The target was a DUF1642 domain-containing protein from Faecalibacillus intestinalis.

Target sequence: MKNFEAYEEKIKELNYNFAIKNDECVRCINICERCEFISNPFGSCPQNKTKWLYKEYIEPKPKVKIPLATKYFLESLNDKYEWIAKDEDGAVWCYKFKPEKYTQDNNKRWTVYGRGNIAGFRDVFKKEIFDFLSWEDEEPTNIKELLENCEVIEDE

Starting minibinder: MNVKDPEDMREFARLLAKLMFGKPVSPEEKEFVADFLDALVREDPDKARRVFKALVDAESEEELAKALEKIQ

The structures and shifts in binding that follow were all computed, and none was measured.

## Mutant 1: V56→L

We begin on the binder's third helix, where V56 rested against target L77 and Y81. With leucine there, computed binding went down. The longer side chain kept L77 and reached target F73 and F121, but gave up Y81. Reaching new partners apparently did not make up for losing valine's fit.

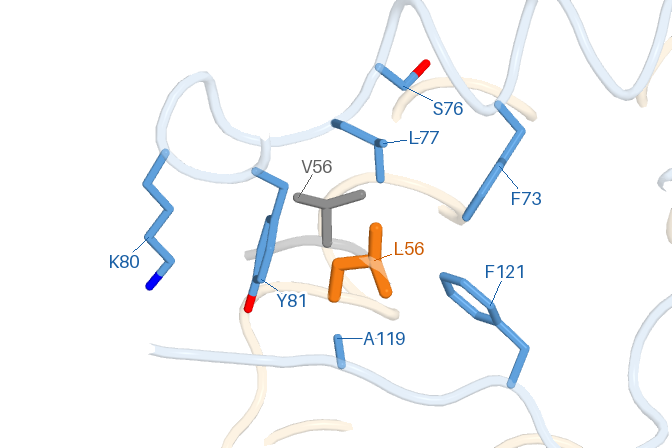
V56→L, with the old side chain gray, the new one orange, and target residues including F73, L77, Y81 and F121 blue. The close-ups each come from a single predicted structure, whose polar contacts are dashed; the description keeps to bonds found in a majority of the models.

## Mutant 2: L16→I

On the binder's first helix, L16 leaned on target V124. Swapping it for isoleucine left the ranking about level, and leucine stayed. The new residue still met V124, which suggested that either hydrophobic shape could serve here.

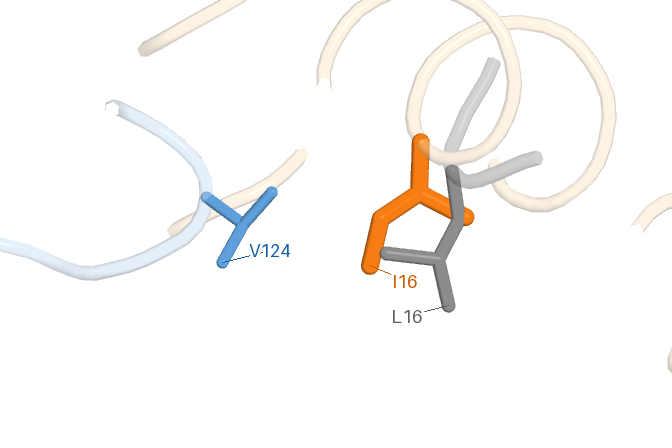
L16→I beside target V124.

## Mutant 3: F52→Y

Binder F52, on helix 3, sat among three target aromatics, Y72, F73 and F125. The tyrosine mutant ranked far worse, and no reliable bound arrangement emerged. Tyrosine adds only a hydroxyl, so this hydrophobic patch may have lacked either room or a hydrogen-bond partner for it.

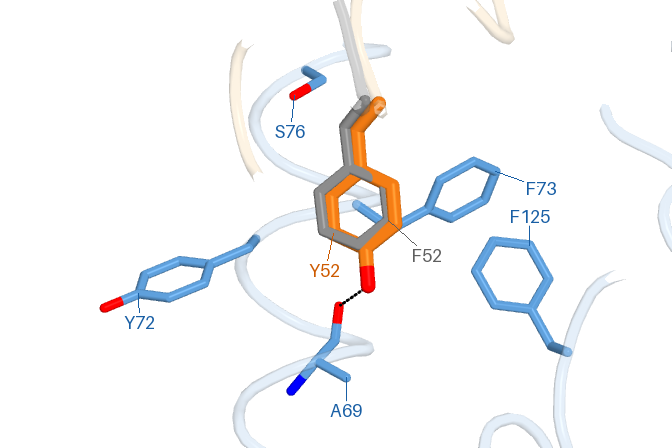
F52→Y with target Y72, F73 and F125.

## Mutant 4: A65→L

Out on helix 4, binder A65 had no lasting contact with the target. Leucine made essentially no difference to predicted binding and was not kept. It found no steady partner either, presumably because the position lay too far from the interface.

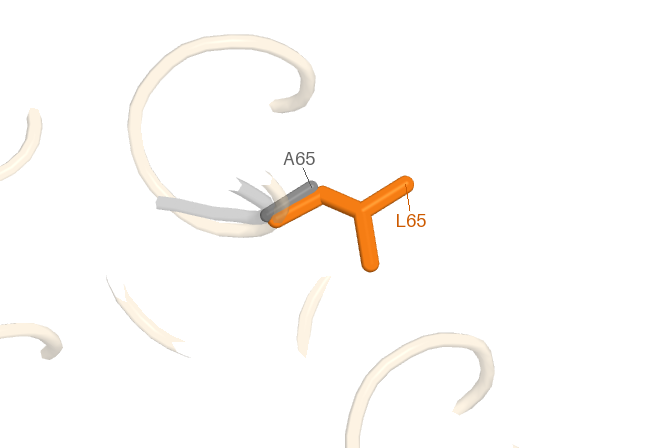
A65→L, with no target residue near enough to draw.

## Mutant 5: F52→R

Back at binder F52, arginine replaced the ring that touched target Y72, F73 and F125. This was a far poorer predicted binder, and it could not be placed on the target with confidence. Burying a positive charge among those rings probably cost too much.

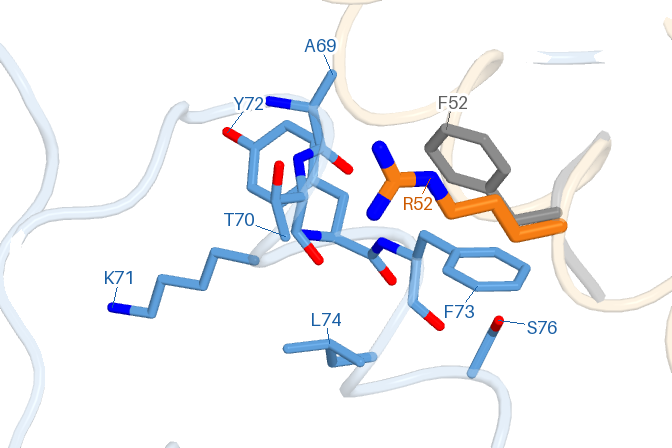
F52→R laid onto the earlier design's pose, near target Y72, F73 and S76.

## Mutant 6: L37→I

In the binder's second helix, L37 lay against target F125. Isoleucine ranked better, and this mutant became the best design so far. I37 touched both V124 and F125, while its neighbor D38 settled against target K126. Branching closer to the backbone seemed to suit the shape of this target loop.

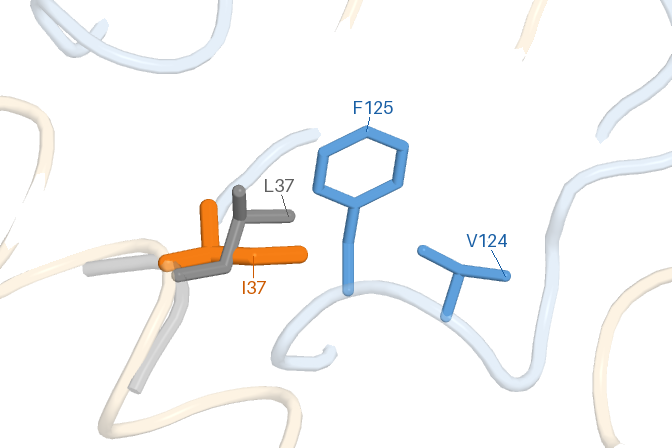
L37→I next to target V124 and F125.

## Mutant 7: K53→N

Binder K53, on helix 3, only grazed target S76. The change to asparagine was expected to reduce affinity relative to the best design so far. N53 still grazed S76, but a backbone hydrogen bond linking binder V56 to target K80 disappeared. The cost may therefore have been indirect, arising a turn along the helix.

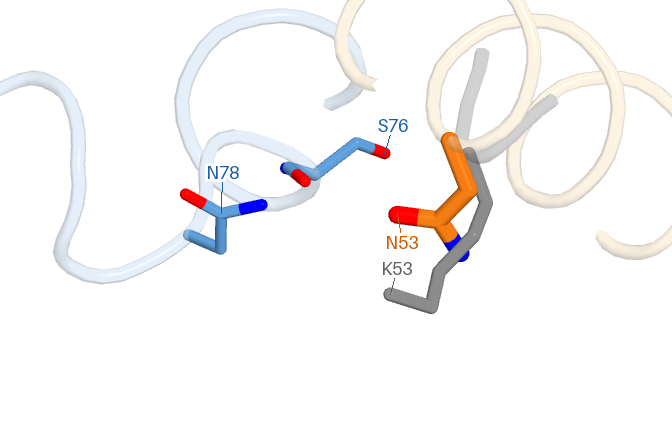
K53→N near target S76 and N78.

## Mutant 8: P45→G

Early in helix 3, binder P45 pressed on target Y72. Computed binding went up with glycine, and the change was carried forward alongside I37. G45 hardly reached Y72, and a salt bridge from binder K30 to target D123 was lost, but binder L55 now met target F125. Removing the rigid proline perhaps let the helix settle differently against the target.

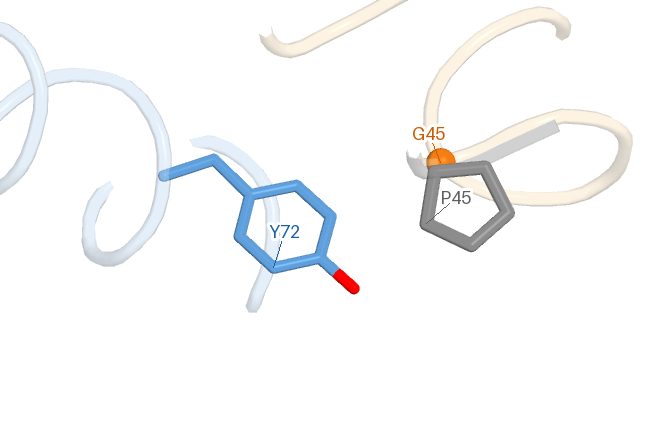
P45→G beside target Y72.

## Mutant 9: F52→I

Next, isoleucine took the place of binder F52 against target Y72, F73 and F125. The mutant was inferior by the score to the best design so far. It kept all three partners, and some contacts formed elsewhere, yet binder L55 left target F125 and binder D38 lost its salt bridge to target K126. Taken with tyrosine and arginine, this suggested that a nonpolar side chain preserved the pose, while phenylalanine's flat ring filled the site best.

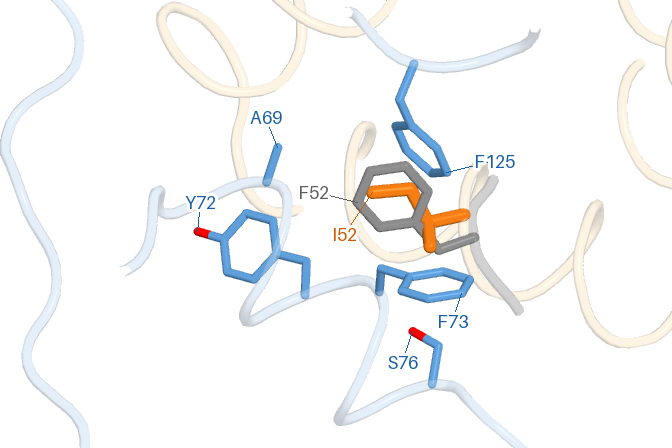
F52→I among target Y72, F73 and F125.

## Mutant 10: D38→Y

On helix 2, binder D38 lay against target K126 and paired with its charge. A tyrosine here ranked about the same, so aspartate remained. Y38 gave up the salt bridge but touched both K126 and target D155, and the added packing may have roughly offset the lost charge pair.

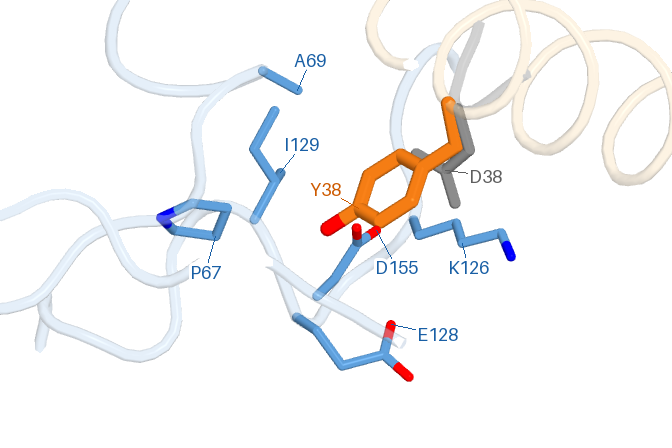
D38→Y with nearby target residues including K126 and D155.

## Mutant 11: D57→L

Binder D57, on helix 3, made only glancing contact with target N78 and K80. When it became leucine, computed binding fell sharply. L57 brushed only N78, and binder L55 lost target F125, although salt bridges formed elsewhere. These contacts did not explain so large a drop. Possibly an acidic group suited the polar surroundings of K80 much better than a greasy one.

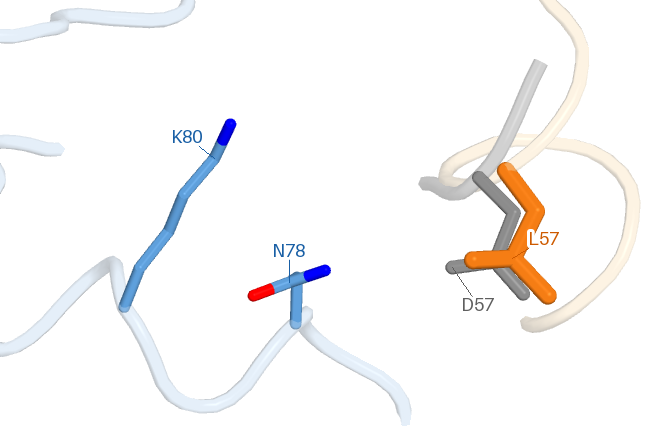
D57→L near target N78 and K80.

## Mutant 12: V41→M

Binder V41, on helix 2, nestled against target L68, A69 and Y72. Methionine ranked far worse, leaving no trustworthy model of the complex. A likely reading is that the two helices met too closely here to accommodate a longer side chain.

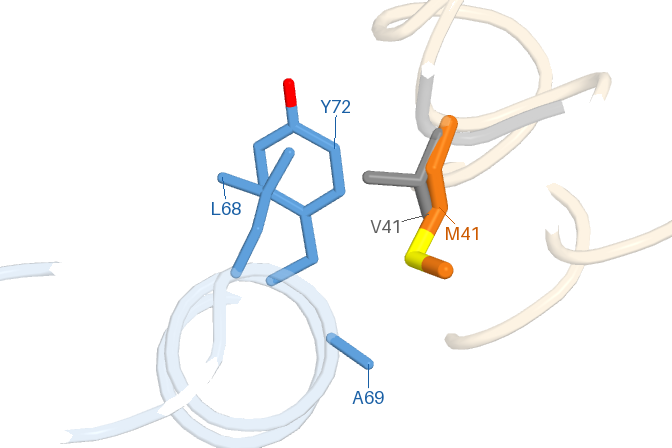
V41→M facing target L68, A69 and Y72.

## Mutant 13: L16→P

We return to binder L16 and its contact with target V124, this time with proline. The result was a poorer predicted binder. P16 had no steady hold on the target, and although binder V33 picked up V124, binder L55 lost target F121 and F125. Where isoleucine had preserved the contact, proline probably fell short and distorted helix 1 as well.

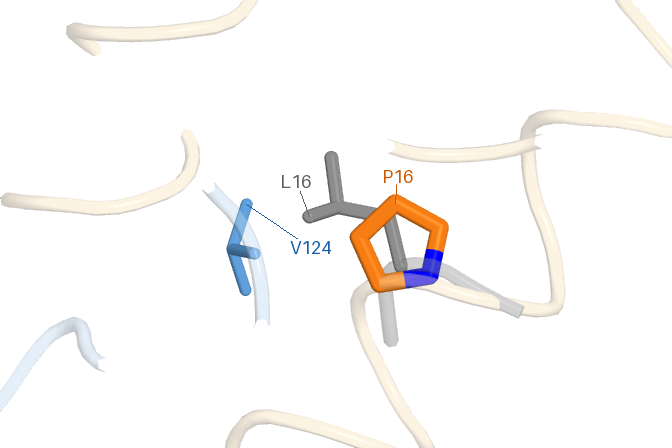
L16→P with target V124.

## Mutant 14: A34→Q

The small A34, on binder helix 2, touched target K126. Glutamine was expected to enhance affinity, and it joined I37 and G45 in the best design so far. Q34 hydrogen-bonded to the backbone of target D123 and F125 while lying against F125 and K126, and binder K30 regained its salt bridge to D123. The amide apparently had the reach to engage backbone groups that the loop left available.

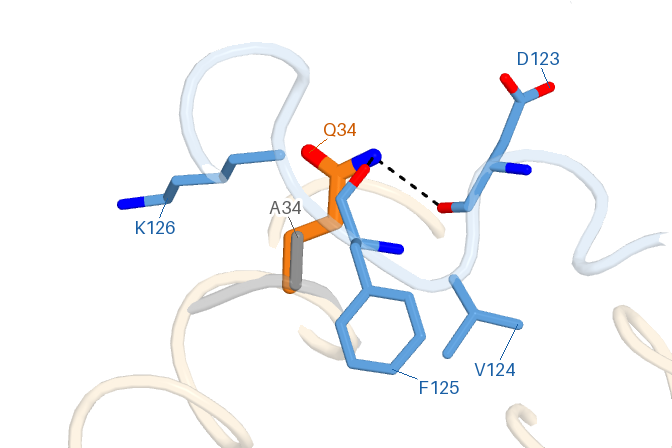
A34→Q along target D123, V124, F125 and K126.

## Mutant 15: L55→V

By now, binder L55 on helix 3 rested on target F121 and F125. Shortening it to valine sent computed binding down. V55 lost both rings and merely skimmed target F73, so leucine's extra length seemed necessary to span the gap.

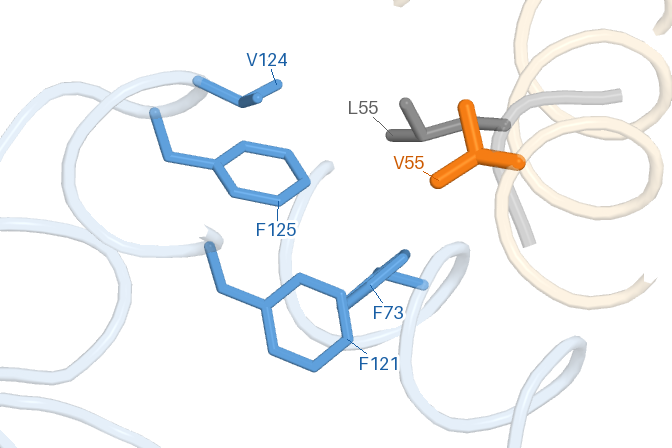
L55→V with target F73, F121, V124 and F125.

## Mutant 16: K30→N

Binder K30, on helix 2, lay along target D123 and formed a salt bridge with it. With asparagine, predicted binding was about unchanged, and lysine was retained. N30 scarcely reached D123, suggesting that this charge pair contributed little overall.

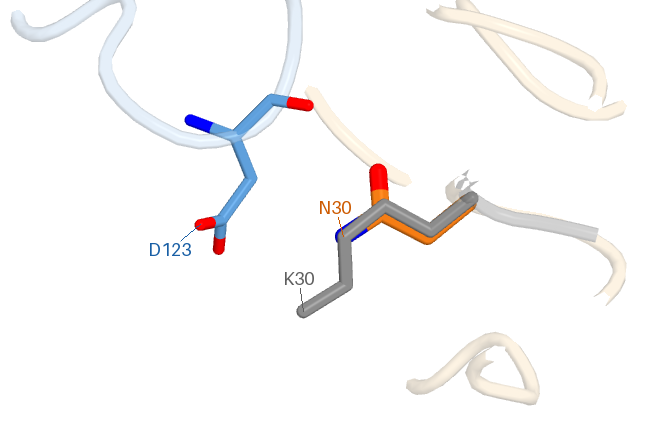
K30→N beside target D123.

## The final design and what the predictions favored

The overall best was mutant 14, which carried L37→I/P45→G/A34→Q and ranked far better than the start.

Final sequence: MNVKDPEDMREFARLLAKLMFGKPVSPEEKEFVQDFIDALVREDGDKARRVFKALVDAESEEELAKALEKIQ

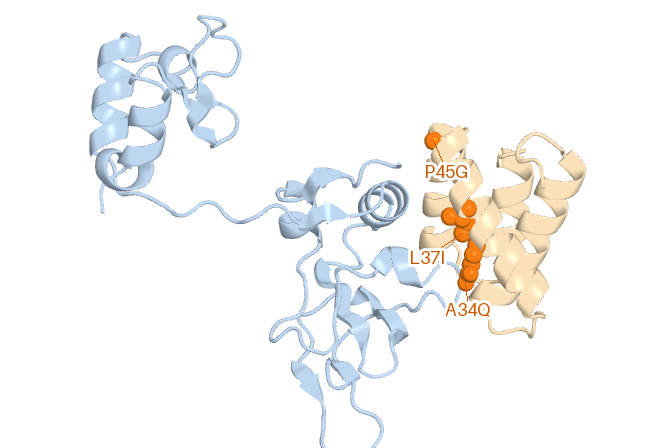
The whole final complex, with the target pale blue, the binder pale orange, and side chains that differ from the start as orange spheres.

So what did this target want? The predictions favored a closely fitted hydrophobic center, supplied mainly by binder helices 2 and 3. That meant phenylalanine at 52 against target Y72, F73 and F125, isoleucine at 37 against V124 and F125, and leucine at 55 reaching F121 and F125. Compact valines were preferred at binder positions 41 and 56, while either leucine or isoleucine at 16 could cover target V124.

Around that center, they favored a binder with glutamine at 34 to hydrogen-bond to the target loop's backbone, and glycine over proline at 45. Binder K53 and D57 were worth keeping despite their faint contacts, whereas positions 30, 38 and 65 each tolerated the one replacement tried.

By these predictions, the things to avoid in the binder were a polar, charged or non-aromatic residue at 52, longer side chains at 41 or 56, a shorter one at 55, proline at 16, and a greasy replacement for the aspartate at 57.